The target is a bacterial thioredoxin-dependent peroxiredoxin.

Target sequence: MNLRPVLALAAFLTMSLFSSAEPLAVGATAPALSAVTETGATLALADVYAKQPFTLVYFYPKADTPGCTAQGCSLRDSFEDLSAKGVAVIGVSTDKPAAQKAFKEKYNLPFTLIADHDKKVVEAFGVPTTMGFAKRQAFLIKGGKIVWADYSASTREQAADVLKVIAAQ

Starting binder sequence: DKMQEELERYFSRLYTLQMEELLKAGATFEEIEESVWRLSEENEKYIEDRIKELIENGEDVMEFVDELTKEMVETFKREKQ

Folding the sequences together gives this model.
Amino acid sequence: MNLRPVLALAAFLTMSLFSSAEPLAVGATAPALSAVTETGATLALADVYAKQPFTLVYFYPKADTPGCTAQGCSLRDSFEDLSAKGVAVIGVSTDKPAAQKAFKEKYNLPFTLIADHDKKVVEAFGVPTTMGFAKRQAFLIKGGKIVWADYSASTREQAADVLKVIAAQ
Amino acid sequence: DKMQEELERYFSRLYTLQMEELLKAGATFEEIEESVWRLSEENEKYIEDRIKELIENGEDVMEFVDELTKEMVETFKREKQ
């Protein structure tokens, strides 16, 4: 099958345009900025990193869409196990606080969602965006450093992926 | 600004419409994400510029969004075969 998309010169365009973001690599210092939560409050990420041995910071394109819901529900459903293994969870998208709050409440997500509409957290982690949406990526942080990164993070299997990584740490 | 707000609105619509139509076509979440992000990564500037042009000219942006979505679904169906 050699069908072209609506942009028949897509290969030509991709050679001329490239995504500029480079996500943080394993070994990088975890960004320690302050961020706006789903309630509109300010949260210092360093405080989250300090409270638990591990912090999962995961990114998703848009609150209350099927993939983002499947990912959040995966983490919710394993949240007791993750917590018992010392893993804090923070979800990040470029949605505004009201949309993140509604998403958290609708699906009973037990962890903080960052409303990164100004893209400060997305940019600090180097997460690519397209059309204003963050790419689905996940970062595991230990001791203030990134110890695992998945630049194409799972949805339904997100919790299983993280638990597997924790077991290998 | 007003242009950025309009772009965000149409990008959100494009994302959700593509998700809905690909789910109807039998795509998994992984397949949808690959298709949507591949299109967006390769063509974001073109899509953005085209939508800006349509807004500035008072033309039908949703017609363009619908055509992009239809072509993505058609591509998915062919590649899946």

All structures and binding effects described here are inferred by computation rather than measured.

In the first round, Glu42→Gln on the binder's second helix is computed to be favorable. The glutamate has no stable partner, whereas the glutamine grazes target Phe12, Met15 and Ser16. The binder also shifts, and its Arg78 no longer lies near target Arg4. Relief of that repulsion may matter more than the faint new contacts. This variant becomes the running best.

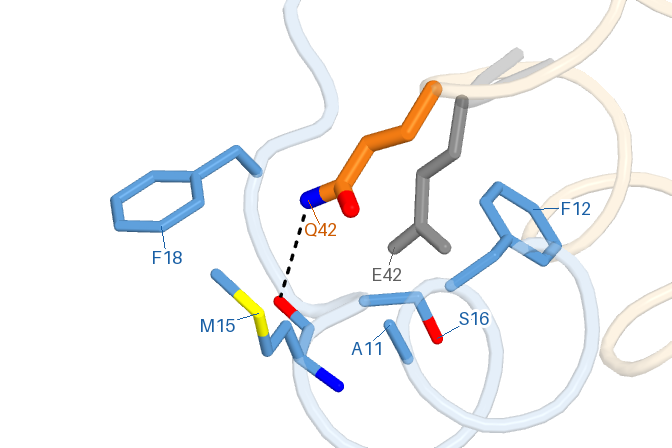
Glu42→Gln near target Phe12, Met15 and Ser16, with the old binder laid onto the new pose; the old side chain is gray, the new one orange and the target residues blue. These views use one predicted model apiece and draw its polar contacts as dashes; a bond that most other predictions lack is treated as absent in the text.

Phe11→Leu, on the first helix, is computed to be neutral in round two. The phenylalanine rests against target Met131 and Phe133, while leucine keeps only Met131. Elsewhere, binder Glu8 gains a hydrogen bond to target His117, which may offset the smaller nonpolar contact. The running best is unchanged.

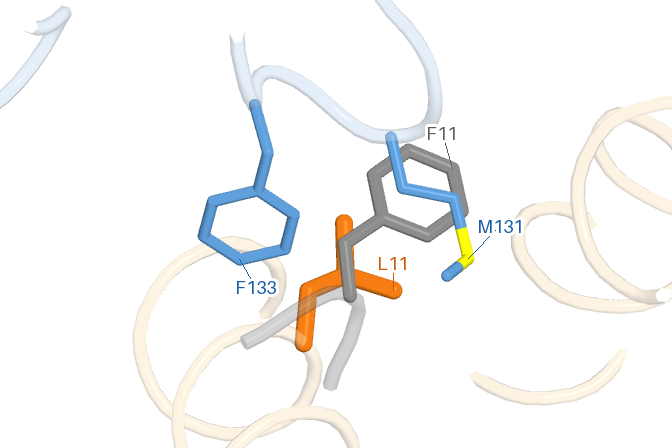
Phe11→Leu beside target Met131 and Phe133.

Round three brings Ser40→Val to the second helix and is computed to be strongly unfavorable. Serine lies against target Thr130 and hydrogen-bonds to it. Valine touches both Thr130 and Met131, but the hydrogen bond disappears, the binder moves, and binder Glu44 no longer rests on target Met131. The site probably suits a small polar residue better than a branched nonpolar one, and serine stays.

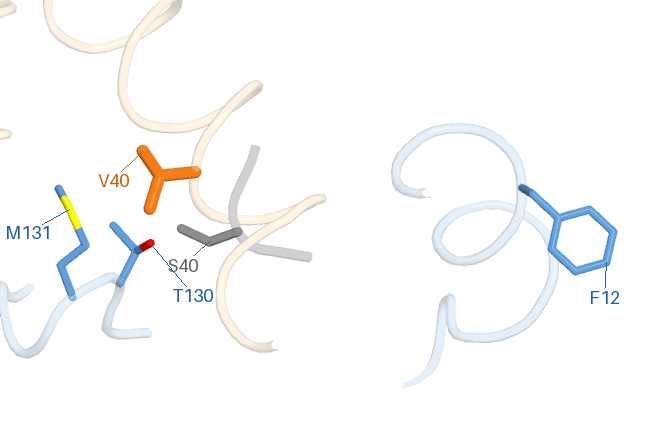
Ser40→Val with target Phe12, Thr130 and Met131.

Round four combines Ser12→Glu on the first helix with Gln42→Tyr and Asn43→Arg on the second, and the set is computed to be highly unfavorable. Beforehand, binder Ser12 hydrogen-bonds to target Lys62, and binder residues 42 and 43 skim the target's N-terminal segment around Phe12. The variant cannot be placed reliably on the target, so there are no new contacts to interpret and no single substitution to blame. All three are dropped.

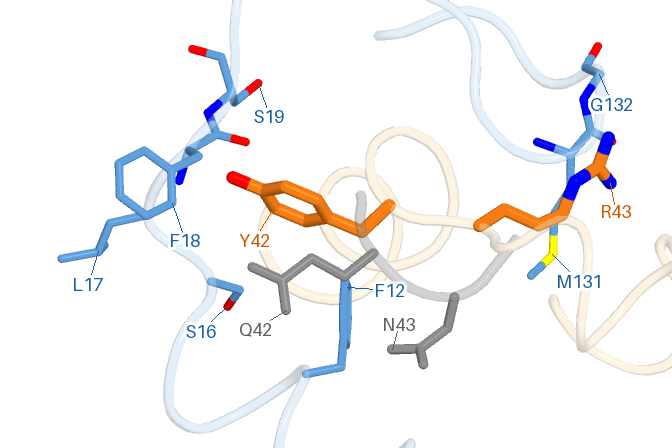
Gln42→Tyr and Asn43→Arg, laid onto the earlier design's pose, near target Phe12, Ser16 and Met131.

Together, Phe11→Leu, Glu33→Asp and Gln42→Glu are computed to be favorable in round five. Leucine again keeps target Met131 and lets go of Phe133. On the second helix, Asp33 preserves the salt bridge to target Arg136 without the longer glutamate's packing, while binder residue 42 gives up its light contacts. The binder repositions, so the shorter acid may hold the ion pair in a better overall fit, although its contribution is not isolated. All three substitutions enter the running best, undoing the change from round one.

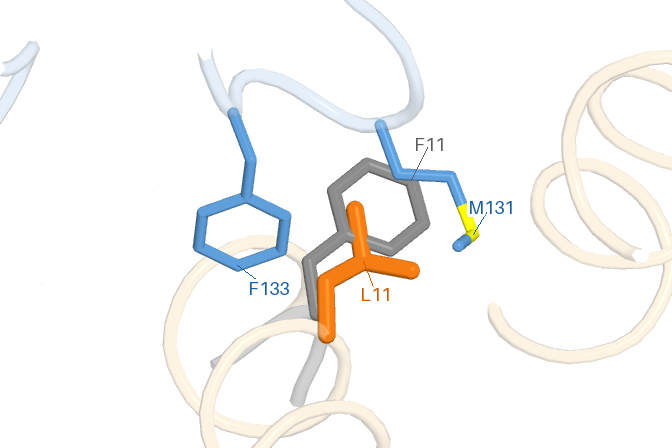
Phe11→Leu next to target Met131 and Phe133.

In round six, Met72→His on the third helix makes no appreciable computed difference. Neither side chain has a lasting contact with the target, which is consistent with that indifference. Methionine is retained.

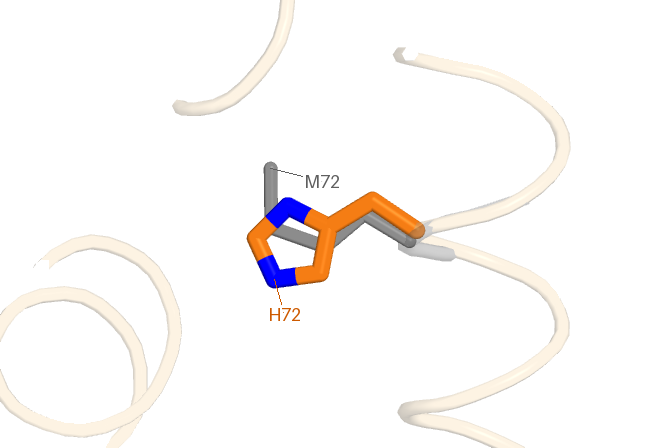
Met72→His, with the old binder laid onto the new pose and no target residue near enough to draw.

Trp37→Ser, on the second helix, is computed to be neutral in round seven. The broad indole covers target Pro128, Thr129, Thr130 and Lys135, whereas serine only brushes Thr130. The binder settles differently, however, bringing its Val36 and Leu39 against target Thr130. These neighbors may compensate for the missing ring. The running best keeps tryptophan.

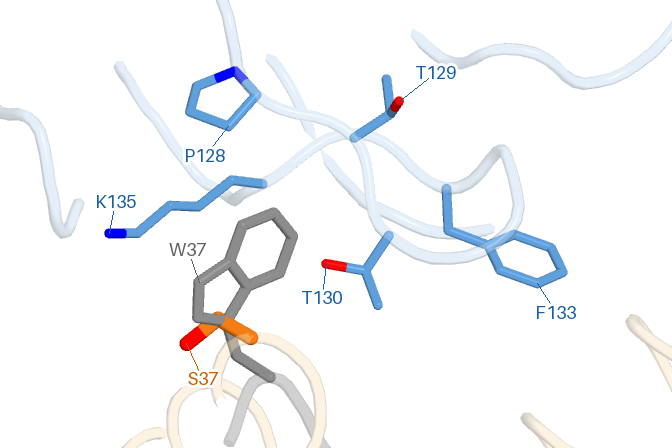
Trp37→Ser against target Pro128, Thr129, Thr130 and Lys135.

Round eight tests Tyr15→Phe on the first helix, with an essentially unchanged computed result. Tyrosine contacts target Pro61, Lys62, Thr65 and Phe133; without its hydroxyl, the ring lies against Met131 and Phe133. Binder Leu14 also loses target Met131, and binder Thr16 loses target Lys62. The two aromatic arrangements appear comparably good, and tyrosine remains.

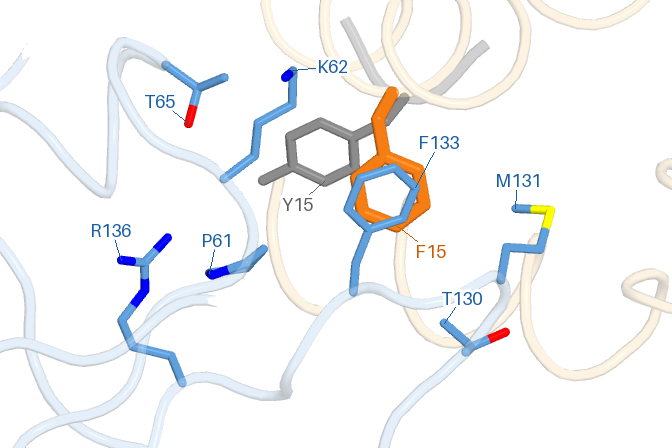
Tyr15→Phe among target Pro61, Lys62, Thr65, Met131 and Phe133.

Glu8→Ser, Ser12→Val and Phe29→His make up round nine, which is computed to be strongly unfavorable. On the first helix, Ser8 lacks the glutamate's hydrogen bond to target His117, while Val12 presses more fully than serine on target Lys62 and Phe133. On the second, His29 keeps target Pro66, Gly67 and Thr155 but loses Ala70 and Arg156. As the binder shifts, its Glu71 meets target Leu9 and its Thr16 leaves target Lys62. The lost hydrogen bond and the smaller, more polar ring are both plausible costs, but they cannot be separated. None of the three is kept.

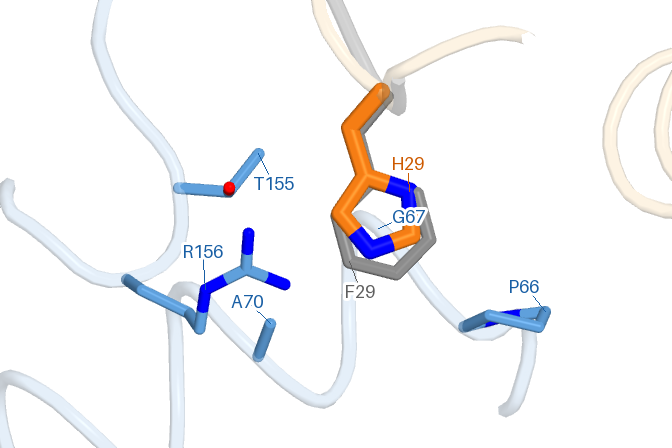
Phe29→His, with the old binder laid onto the new pose, near target Pro66, Gly67, Ala70, Thr155 and Arg156.

In round ten, Leu11→Met is computed to be very unfavorable. Leucine sits against target Met131, whereas the methionine variant yields no trustworthy arrangement of the complex. Since both phenylalanine and leucine serve here, a flexible, unbranched chain may define the contact surface less well, though no modelled contacts confirm this. Leucine stays.

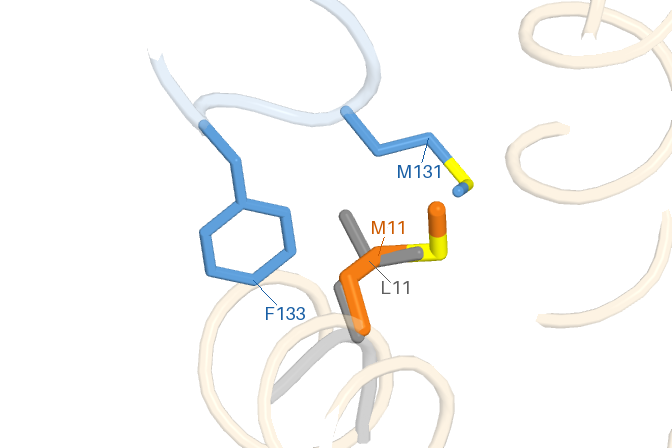
Leu11→Met, laid onto the earlier design's pose, beside target Met131 and Phe133.

Round eleven joins Phe29→Asp and Lys52→Glu on the second helix with Lys70→Asp on the third, and is computed to be unfavorable. Aspartate 29 forms a hydrogen bond to target Thr155 and a salt bridge to target Arg156, but abandons the ring's contacts with Pro66, Gly67 and Ala70. The binder moves, separating its Thr16 from target Lys62. Binder positions 52 and 70 have no persistent partner before or after, which makes position 29 the likeliest cause, although charge reversals can act at a distance. The set is discarded.

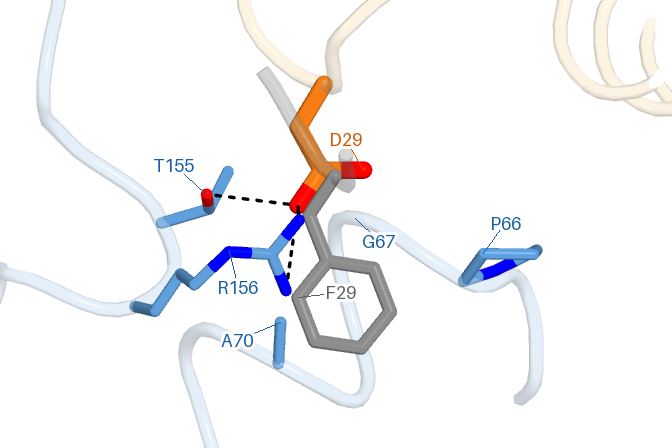
Phe29→Asp with target Pro66, Gly67, Ala70, Thr155 and Arg156.

Met19→Ser, on the first helix, is computed to be favorable in round twelve. Methionine leans on target Thr65 and Pro66, while serine scarcely reaches Pro66. Elsewhere, binder Ser12 takes over from Thr16 against target Lys62, and binder Glu48 gains contact with target Met131. Removing bulk may let the rest of the interface seat better. Ser19 joins the running best.

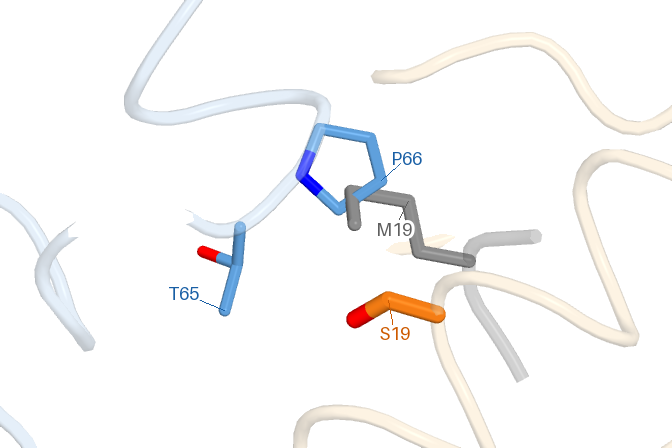
Met19→Ser beside target Thr65 and Pro66.

For Asn43→Lys on the second helix, in round thirteen, the computed effect is neutral. Neither residue engages the target consistently. Binder Ser40 loses its packing against target Thr130, and binder Glu44 its hydrogen bond to the backbone of target Met131; the contacts do not explain why these losses cost so little. Asparagine is kept.

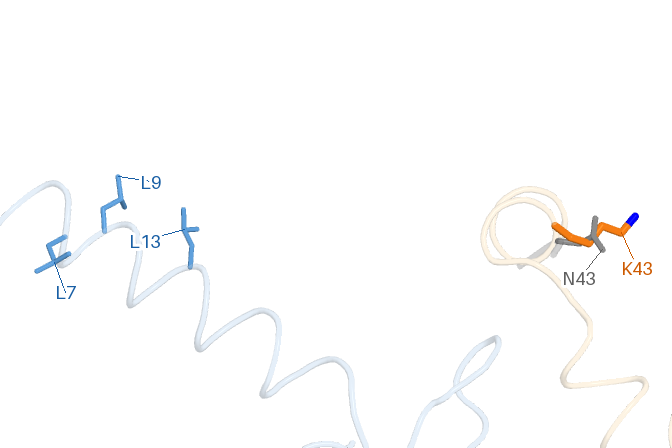
Asn43→Lys near target Leu7, Leu9 and Leu13.

Round fourteen makes Phe29→Asp alone, and it is computed to be unfavorable. Once more, the aspartate bonds to target Thr155 and Arg156 while giving up Pro66, Gly67 and Ala70. This time the penalty belongs to one substitution. Polar groups must shed water to pair, so the new bonds probably return less than a ring covering that largely nonpolar patch. Phenylalanine remains.

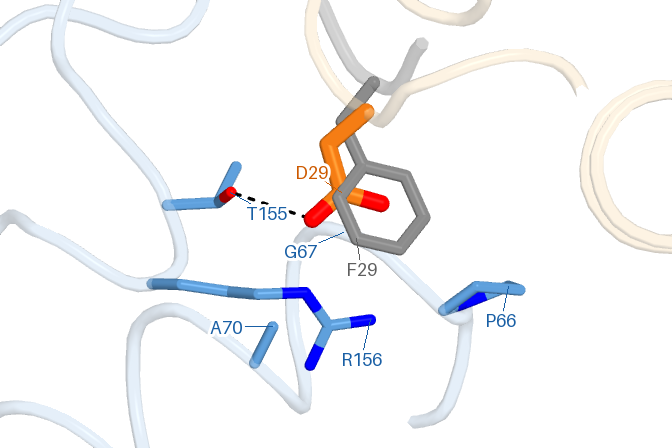
Phe29→Asp among target Pro66, Gly67, Ala70, Thr155 and Arg156.

Phe29→Tyr is computed to be neither favorable nor unfavorable in round fifteen. Tyrosine reproduces the phenylalanine's contacts with target Pro66, Gly67, Ala70, Thr155 and Arg156, suggesting that the shared ring does the work and the hydroxyl adds little. The running best stands.

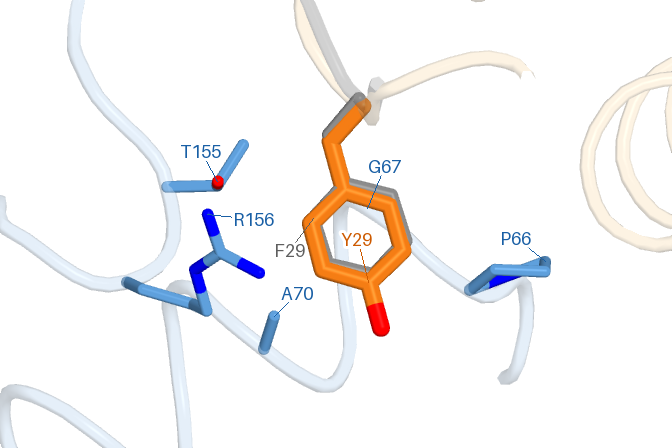
Phe29→Tyr against target Pro66, Gly67, Ala70, Thr155 and Arg156.

In round sixteen, the combination of Gln4→Glu, Tyr15→His and Phe29→Asp is computed to be strongly unfavorable. Position 4, on the first helix, has no regular partner in either form. Binder His15 retains target Pro61, Lys62 and Phe133 but loses Thr65. Binder Asp29 again bonds to target Thr155 and Arg156 while losing Pro66 and Ala70, and binder Ser12 gains a hydrogen bond to target Lys62. The penalty exceeds that of Asp29 alone, perhaps because histidine fills the tyrosine's site poorly, though an effect of Glu4 is not excluded. The variant is set aside.

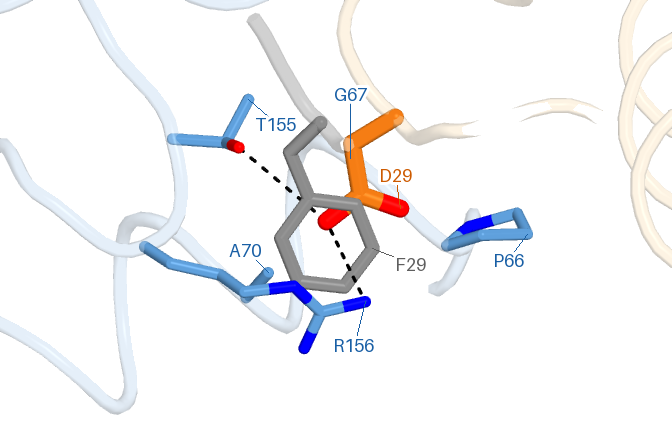
Phe29→Asp near target Pro66, Gly67, Ala70, Thr155 and Arg156.

Ser12→Trp, Glu42→Met and Glu71→Ile, one on each helix, are computed to be unfavorable in round seventeen. Tryptophan extends the serine's contact with target Lys62 to Thr65 and Phe133. Binder residue 42 trades a glancing contact with target Leu13 for one with Leu9, and binder residue 71 loses its faint touch on target Leu3. The hydrogen bond from binder Glu8 to target His117 also disappears, possibly disturbed by the bulky indole one turn away, but the three effects are not resolved. None is carried forward.

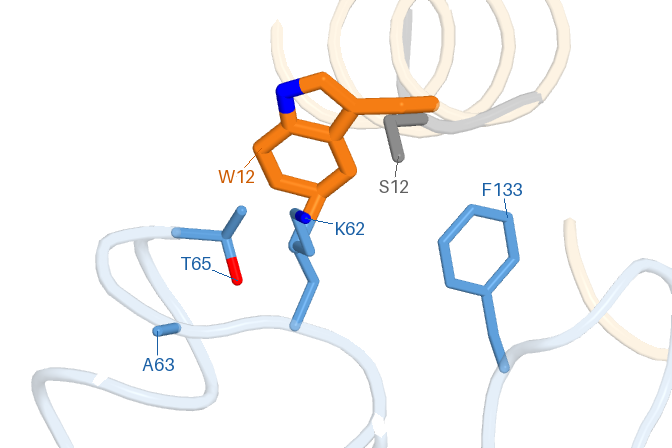
Ser12→Trp with target Lys62, Ala63, Thr65 and Phe133.

The best design overall is the one from round twelve, which differs from the start by Phe11→Leu, Met19→Ser and Glu33→Asp. It is computed to be far more favorable than the starting binder, and its interface is predicted with confidence.

Final binder sequence: DKMQEELERYLSRLYTLQSEELLKAGATFEEIDESVWRLSEENEKYIEDRIKELIENGEDVMEFVDELTKEMVETFKREKQ

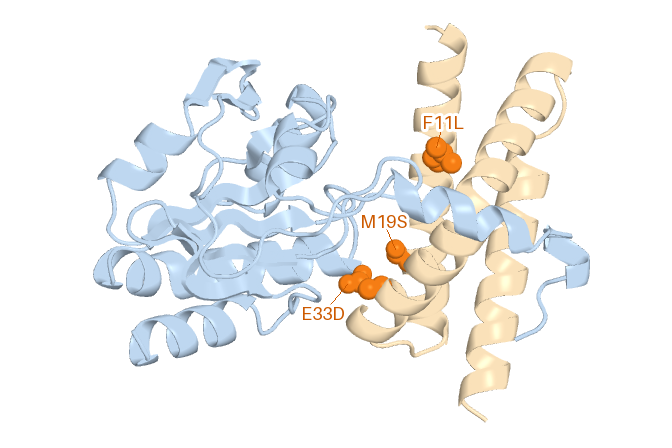
The final complex, with the target pale blue, the binder pale orange and the side chains that differ from the start as orange spheres.

The predictions favor a binder whose first two helices carry the interface. Position 29 is best served by phenylalanine or tyrosine, covering target Pro66, Gly67 and Ala70 and reaching Thr155 and Arg156. Either ring also suits position 15, beside target Phe133, while position 11 takes leucine or phenylalanine against target Met131. Around these nonpolar contacts, the preferred design pairs binder Asp33 with target Arg136, binder Glu8 with target His117, and binder Ser40 and Glu44 with the target loop at Thr130 and Met131. A small serine is preferred to methionine at position 19, and binder Trp37, despite its broad contact, can give way to serine.

The single substitutions to avoid, by these predictions, are valine at 40, methionine at 11 and aspartate at 29, even though the last adds a salt bridge. Histidine at 15 or 29 and larger residues at 12 also warrant caution, although they appear only in combinations.